A lysine on a helix gives this site its character. It is a long, positively charged side chain near the middle of a patch that otherwise holds several acidic residues, a few hydrophobic ones and a run of polar loop. The target is TrmJ, a tRNA (cytidine/uridine-2'-O-)-methyltransferase from Verrucomicrobiota, and the chain shown may be only one domain of it. The binder is a nanobody, which meets its target mainly through three variable loops, CDR1, CDR2 and CDR3.

Target sequence: MSFRVNIENLSVILVEPTHPGNIGATARAMANMGVTDLRLVLPEEHLSEVAVKRAAHGLDVLKNASVHDHLTDALHDLHWVGGTTARNRKAQDRTVSLPDIAQAFPDHSCRMGLLFGRESSGLSNDELALCTALIHIPTHGKATSLNLSHAVMVTLYEMSRHYQPASATHGADVGSGIATVEELAGLRQHLESVLTQTDFMKTHQETGIMKRFDDFFARAQPTEHEIRMWRGMLHRVEITIRRSLENVSKQD
Starting binder sequence: QVQLQESGGGLVQAGGSLRLSCAASGSISSFVVIDWDRQAPGKQRELVATIANNSYAYYADSVKGRFTISRDNAKNTVYLQMNSLKPEDTAVYYCNARRKPGPGDTEDYWGQGTQVTVSS

In silico complex, binder last:
Amino acid sequence: MSFRVNIENLSVILVEPTHPGNIGATARAMANMGVTDLRLVLPEEHLSEVAVKRAAHGLDVLKNASVHDHLTDALHDLHWVGGTTARNRKAQDRTVSLPDIAQAFPDHSCRMGLLFGRESSGLSNDELALCTALIHIPTHGKATSLNLSHAVMVTLYEMSRHYQPASATHGADVGSGIATVEELAGLRQHLESVLTQTDFMKTHQETGIMKRFDDFFARAQPTEHEIRMWRGMLHRVEITIRRSLENVSKQD
Amino acid sequence: QVQLQESGGGLVQAGGSLRLSCAASGSISSFVVIDWDRQAPGKQRELVATIANNSYAYYADSVKGRFTISRDNAKNTVYLQMNSLKPEDTAVYYCNARRKPGPGDTEDYWGQGTQVTVSS
């Protein structure tokens, strides 16, 4: 049986939305599509009169939105993150066209997030690195980018084509064993440190090497247990490095 | 399990002021939003004011400019300062706090309410 989206485990995350009207319109689109979990990273005046008016019957989605200072906090409990990009990023294996989004779905039921960037500049490369999949929304007109709320609406519509029945499993069973974004971020930072300490990569070369690991982990979808195994291995490497440096220091 | 207790209600003459308090038995920093609602006799419960965890606030049109919502995370308390009170503000005032432990999973906590009566 092919994977189906659990609407109760679907979140929308906006990074630094600067126009309160777009935040309100996003909440309205979410309410229309039955999605209730809105997360805002450093939003502009999200409860202003403009935002509230644009939210209309989506006011509860807007009011109940969580607000975060850091993207990693907003994503910490999610297992799968689809980030939108205006560009077809040829160098990244994880890019999927929105009509084909089901090809990027996880193998197991999990907490899913859809990540949308700033109106003017979208998501940064560091923000895209936190995504499991990159979503390109094709357009056919002269304009190459969509209004933020329109991007949310068309993406939610494509997700809705894959909704599972309302009798779906409770969120407490979701992602049994699959690592969260927070757990993956911890491994990524730990790995980067060790690779730098061992001169496997030099500080100015880290972008290319870490990108390859990001692509690898996005494909692997490692379990929490596998993350712990990796971190244990890296810890053993760090101990060995420290002992080697202590021996050199004593000889000097 | 968080418990909410409202206080500060009472009888006041039109044009007067009251300050309502909503004290929580646990940390309020974990709530995404805290509301003050009110219900007058024979009427439906209505939203009065909302405060988000970043302290940005929203007010119903009927109270804008007269009421101010605020929070003190150190005391685990939310306040509603009510100025220029009118007889139509007479109602039981309720504190409501919401937590989101996961997507689509919302925990609602309600206080018992405190009576505010504004006489002519």

Residues are numbered sequentially along each chain, so nanobody positions may differ from antibody numbering schemes. Every structure and every binding outcome here is computed; nothing has been measured in a laboratory.

The central lysine is the target's Lys63. In the starting model, the binder's Asp35 forms a salt bridge with it, while the binder's Arg98 places a like charge nearby and hydrogen-bonds to the target's Asn64. Lys100 of the binder pairs with the target's Asp37. In CDR2, Asn54 packs against the target's Val67, and Tyr56 and Tyr58 lie over the stretch around Leu47. Each round below changes the running best, which at first is this starting design.

**Round 1: D35N**

D35N: keep or toss, binding-wise? Asp35 sits in CDR1, and its negative charge pairs with the target's Lys63.

Toss; predicted binding worsens by a large margin, and the starting design remains the running best. The model no longer settles on a dependable placement for the complex, so there are no new contacts to read. Asparagine is nearly the same size as aspartate but carries no charge, so the likely reason is the lost salt bridge to Lys63.

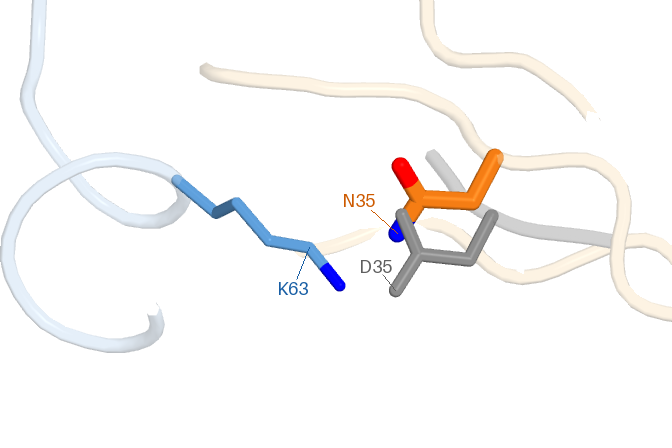
Close-up of D35N, with the old side chain in gray, the new one in orange and the target's Lys63 in blue. Throughout, dashed lines are the polar contacts of just the one model drawn; the discussion ignores those that don't recur across predictions.

**Round 2: Y56Q**

I'm tempted to drop Y56Q from the panel. Would that mean missing a better binder? Tyr56 is in CDR2, where its ring packs against the target's Glu45, Leu47 and Ser48.

Yes, keep it; the variant is predicted to bind better, and it becomes the running best. Gln56 still packs against Glu45 and Leu47, but it now meets His46 instead of Ser48. Elsewhere, the binder's Val33 gains packing on Asn64, while Pro103 loses its packing on Asp37. Perhaps a slimmer, polar side chain simply suits this largely polar loop better than a bulky ring.

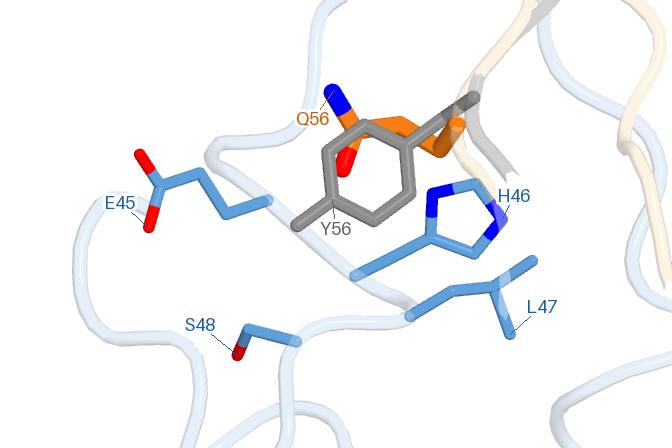
Close-up of Y56Q beside the target's Glu45, His46, Leu47 and Ser48.

**Round 3: R98D**

Is the R98D variant going to bind the target worse? Arg98, in CDR3, hydrogen-bonds to the target's Asn64, though its positive charge also lies close to Lys63.

Yes, much worse, according to the prediction, so the Y56Q design stays the running best. No trustworthy arrangement of the two proteins emerges. On charge alone, an aspartate near Lys63 might look attractive, so charge does not explain the result. The likelier loss is arginine's long reach to Asn64, which the short aspartate cannot match.

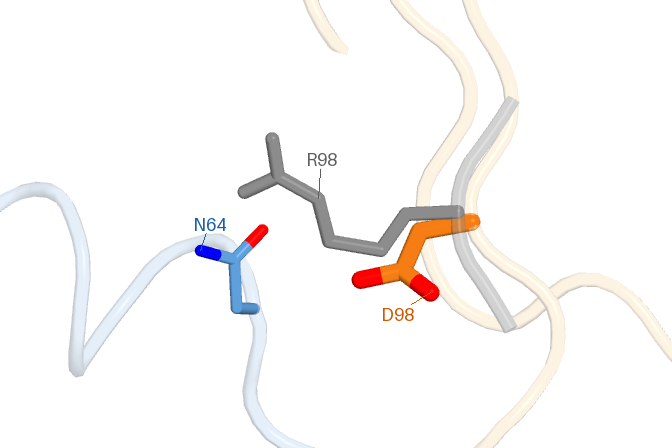
Close-up of R98D near the target's Asn64, with the variant laid onto the earlier design's pose.

**Round 4: N53Y**

Does the binder bind the target better with N53Y? Asn53 belongs to CDR2, and its side chain hydrogen-bonds to the backbone of the target's Val67.

No, the prediction is for far worse binding, and the running best is unchanged. The complex cannot be modelled with any certainty, so the fate of the Val67 contact is unknown. Tyrosine is much larger than asparagine, and a likely reason is that its ring does not fit where the small amide did.

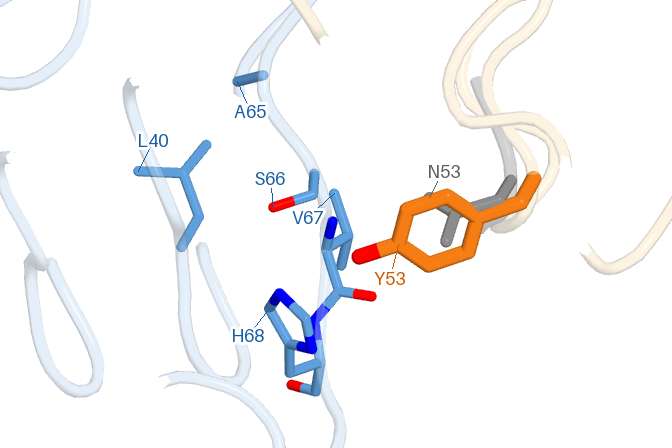
Close-up of N53Y near the target's Leu40, Ala65, Ser66, Val67 and His68, with the variant laid onto the earlier design's pose.

**Round 5: V32N**

If you can, please tell me: with the V32N variant, does the binder become less sticky toward the target? Val32 is a CDR1 residue that packs against the target's Ser66.

No, it is predicted to be about equally sticky, and the running best carries on without the change. Asn32 still packs on Ser66. Two hydrogen bonds disappear elsewhere: one from Lys100 to the backbone of Asn64, and one between the backbones of the binder's Gly104 and the target's Glu8. Those losses would suggest weaker binding, yet none is predicted, and the contacts do not say why. A modest polar side chain does at least seem acceptable beside a serine.

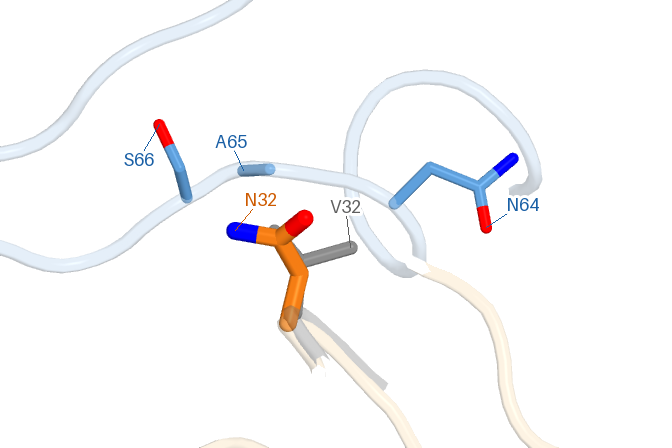
Close-up of V32N near the target's Asn64, Ala65 and Ser66.

**Round 6: V32W**

V32W: keep or toss, binding-wise? The position is again Val32, with its packing on the target's Ser66, but the newcomer is the largest of the natural side chains.

Toss; predicted binding falls sharply, and the running best holds. The model offers no reliable pose to inspect. Size is the plausible culprit, since tryptophan's broad ring system needs far more room than valine.

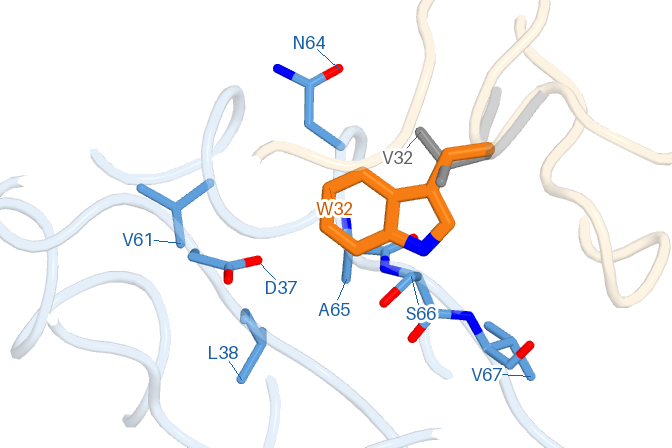
Close-up of V32W near the target's Asp37, Leu38, Val61, Asn64, Ala65, Ser66 and Val67, with the variant laid onto the earlier design's pose.

**Round 7: K100P**

I'm tempted to drop K100P from the panel. Would that mean missing a better binder? Lys100, in CDR3, forms a salt bridge with the target's Asp37, and its side chain also hydrogen-bonds to the backbone of Asn64.

No, drop it; binding is predicted to decline steeply, and the running best stays put. How the variant would sit on the target is left unresolved. Proline has no charge to offer Asp37, so losing that salt bridge is a reasonable explanation.

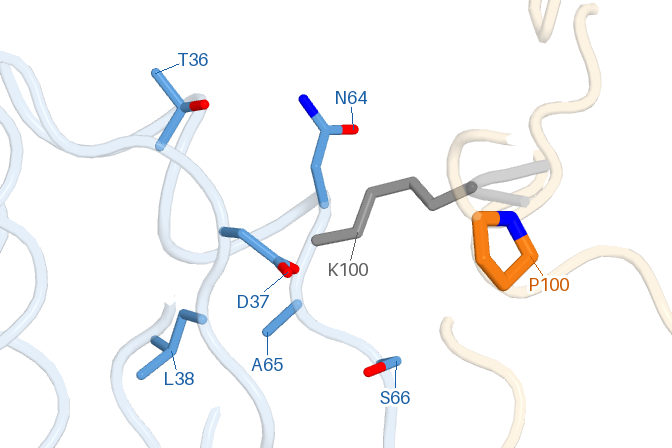
Close-up of K100P near the target's Thr36, Asp37, Leu38, Asn64, Ala65 and Ser66, with the variant laid onto the earlier design's pose.

**Round 8: N54M**

Is the N54M variant going to bind the target worse? Asn54, next to Asn53 in CDR2, packs against the target's Val67.

Yes, far worse by the model's estimate, and the running best does not move. Again the pose is too uncertain to yield contacts. The result may surprise, because methionine is hydrophobic and so is Val67. One possibility is that methionine's longer side chain does not fit here, but the model cannot confirm it.

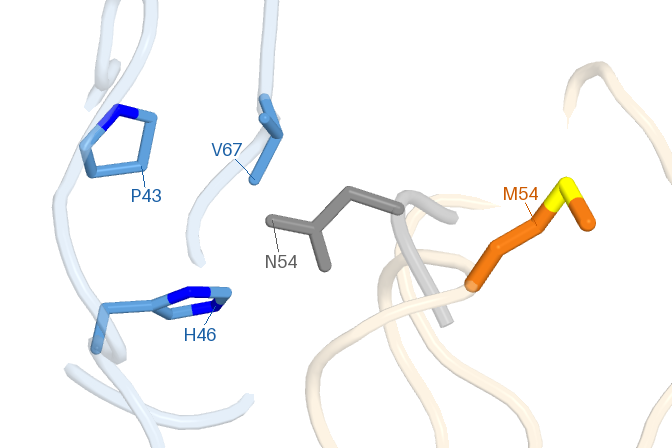
Close-up of N54M near the target's Pro43, His46 and Val67, with the variant laid onto the earlier design's pose.

**Round 9: R98S**

Does the binder bind the target better with R98S? This returns to Arg98, with its hydrogen bond to the target's Asn64 and its like charge near Lys63. Serine removes the charge and most of the length.

No, much worse, the prediction says, so the running best is kept. The complex has no dependable placement. Serine is polar but short, which again points to arginine's reach toward Asn64 as the feature that matters. Removing the like charge near Lys63 brings no visible benefit.

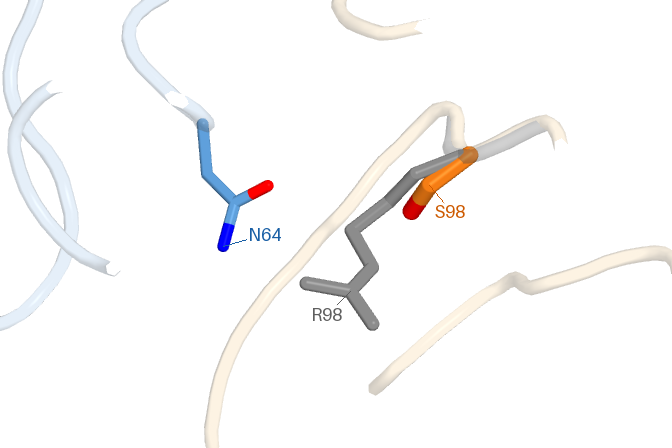
Close-up of R98S near the target's Asn64, with the variant laid onto the earlier design's pose.

**Round 10: V33P**

If you can, please tell me: with the V33P variant, does the binder become less sticky toward the target? Val33 is in CDR1 and, in the running best, packs against the target's Asn64.

No, its predicted stickiness is about the same, and the running best keeps its valine. Pro33 makes only faint contact with Lys63 and Asn64. Valine's packing here probably contributes little, since it can thin out at no predicted cost.

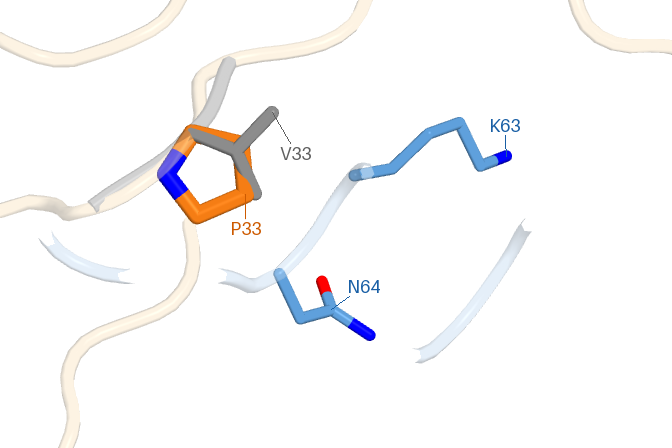
Close-up of V33P near the target's Lys63 and Asn64.

**Round 11: V33A**

V33A: keep or toss, binding-wise? The same Val33, packed on the target's Asn64, is now trimmed to a single methyl group.

Keep; predicted binding improves, and the design with Y56Q + V33A becomes the running best. Ala33 leaves just a light touch on Lys63, so added contact cannot be the reason. A smaller side chain may ease the fit between CDR1 and the helix, though the contacts do not prove it.

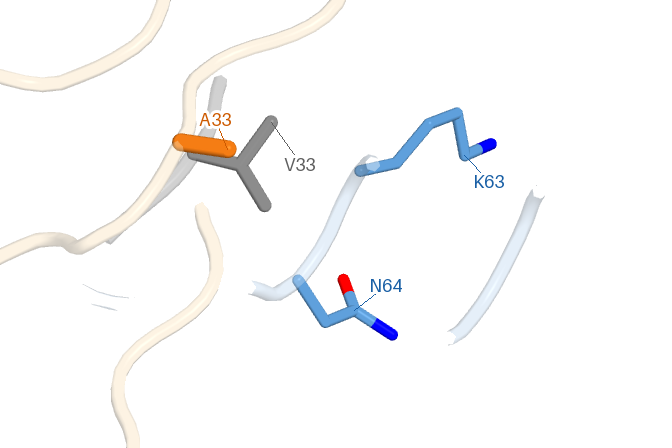
Close-up of V33A near the target's Lys63 and Asn64.

**Round 12: A57L**

I'm tempted to drop A57L from the panel. Would that mean missing a better binder? Ala57 is in CDR2, just grazing the target's Leu47.

No, drop it; the variant is predicted to bind far worse, and the running best remains. Leu57 grazes Leu47 just as the alanine did, so the contacts do not explain so large a drop. The extra bulk may be unwelcome in this part of the loop, but that is only a guess.

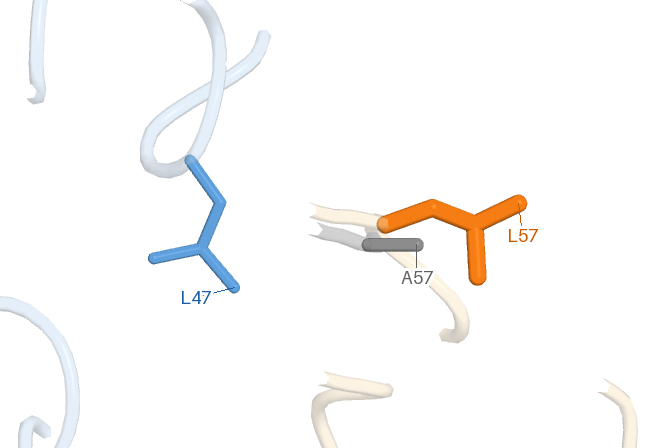
Close-up of A57L near the target's Leu47.

**Round 13: T106L**

Is the T106L variant going to bind the target worse? Thr106 lies late in CDR3 and has no steady contact with the target.

No, better, by the prediction, and Y56Q + V33A + T106L becomes the running best. Leu106 now lightly brushes the target's Asn64, and the binder's Asn53 gains packing on Val67. Leucine is larger and more hydrophobic than threonine, which may help it settle at the edge of the interface, but such slight contact leaves the cause open.

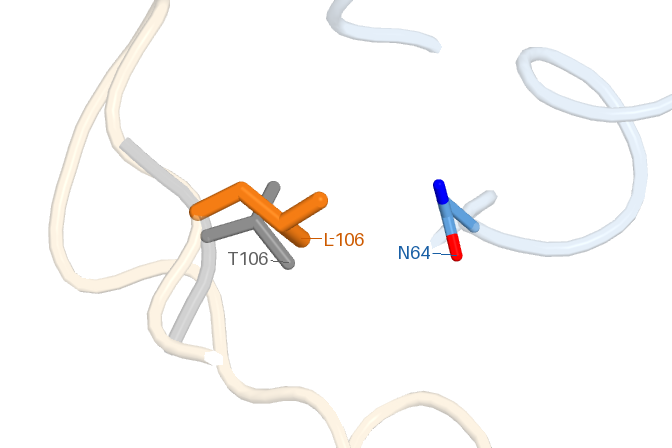
Close-up of T106L near the target's Asn64.

**Round 14: A52S**

Does the binder bind the target better with A52S? Ala52, in CDR2, lightly touches the target's His46 and Leu47.

No, about the same, as far as the model can tell, so the running best goes forward with alanine. Ser52 keeps both light touches, while Gln56 loses its packing on Glu45. Serine adds only a small hydroxyl group, and so small a change plausibly makes little difference.

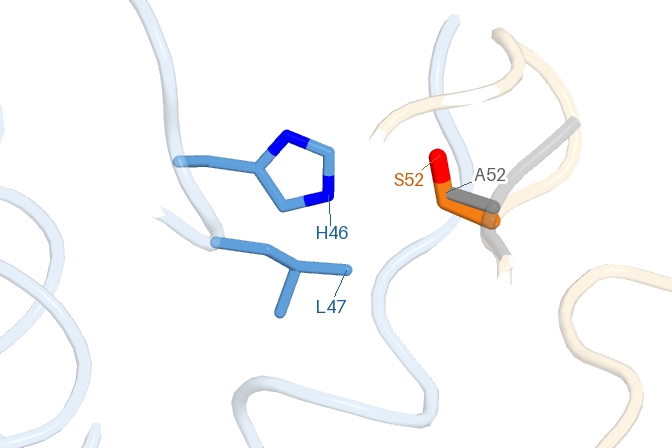
Close-up of A52S near the target's His46 and Leu47.

**Round 15: L106Y**

If you can, please tell me: with the L106Y variant, does the binder become less sticky toward the target? Leu106, from the T106L change, brushes the target's Asn64.

Yes, it is predicted to be far less sticky, and the running best keeps its leucine. Tyr106 has no steady contact with the target. Losing one light touch hardly accounts for so large a fall; tyrosine's bulky ring may fit poorly here, but the contacts do not show it.

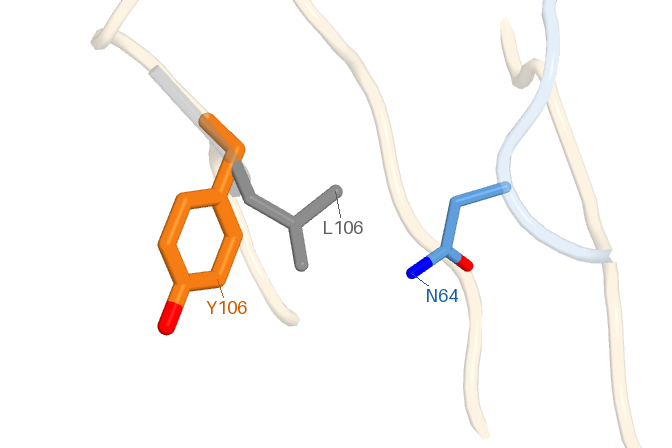
Close-up of L106Y near the target's Asn64.

**Round 16: G102F**

G102F: keep or toss, binding-wise? Gly102, in CDR3, has no side chain beyond a hydrogen and only skims the target's Asp77 and Arg111.

Either; predicted binding is essentially unaffected, and the running best stays with glycine. Phe102 packs instead on the target's Gly171 and Ala172, and the neighboring Pro103 gains packing on Asp37. The large aromatic ring finds new surface, yet the added contact yields no predicted gain, for reasons the contacts do not reveal.

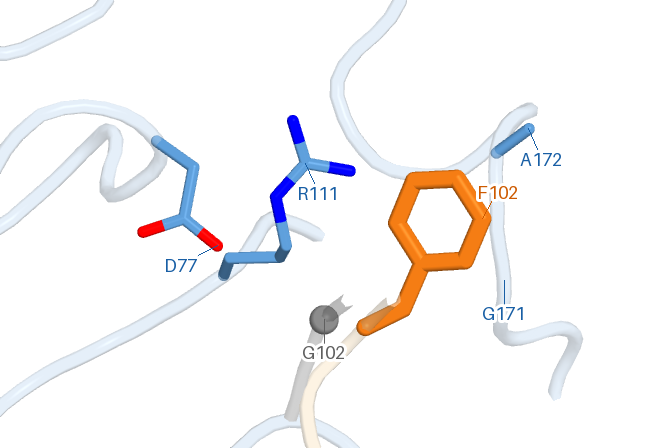
Close-up of G102F near the target's Asp77, Arg111, Gly171 and Ala172.

**What this target wants from a binder**

The overall best is the starting design with Y56Q + V33A + T106L, and it is predicted to bind far better than the start.

Final binder sequence: QVQLQESGGGLVQAGGSLRLSCAASGSISSFVAIDWDRQAPGKQRELVATIANNSQAYYADSVKGRFTISRDNAKNTVYLQMNSLKPEDTAVYYCNARRKPGPGDLEDYWGQGTQVTVSS

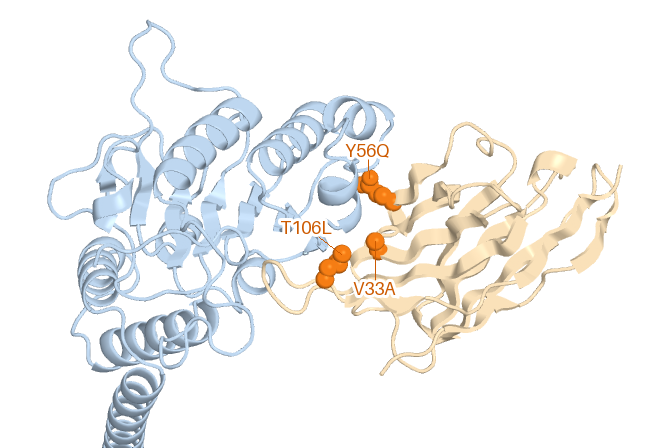
The whole final complex, with the target in pale blue, the binder in pale orange and the side chains that differ from the start shown as orange spheres.

The predictions favor keeping charge where it meets its opposite. Position 35 wants an acid facing the target's Lys63, since even the neutral look-alike asparagine fares far worse. Position 100 seems to want lysine, which pairs with Asp37, although proline is the only alternative tried. Position 98 favors arginine despite the like charge of Lys63: neither aspartate nor serine replaces it, and its reach to Asn64 is the likeliest reason.

In CDR2, the predictions favor asparagine at both 53 and 54, near the target's Val67; tyrosine at the first and methionine at the second are each far worse. Position 56 favors glutamine over tyrosine, and in the final model its side chain also hydrogen-bonds to the backbones of His46 and Leu47. Position 57 is best left as alanine, while 52 accepts alanine or serine equally.

In CDR1, position 33 favors alanine, with valine and proline about level behind it. Position 32 tolerates valine or asparagine but not tryptophan. In CDR3, position 106 favors leucine over both threonine and tyrosine, and 102 accepts glycine or phenylalanine.

What to avoid, then, is giving up the charges at 35 and 100, shortening Arg98, or assuming that a bigger side chain must grip better. Added bulk often coincides with a large predicted loss here, though Leu106 and Phe102 show that it need not. Contact alone is also an uncertain guide: V33A is predicted to help while touching less, and G102F packs on new surface without a predicted gain.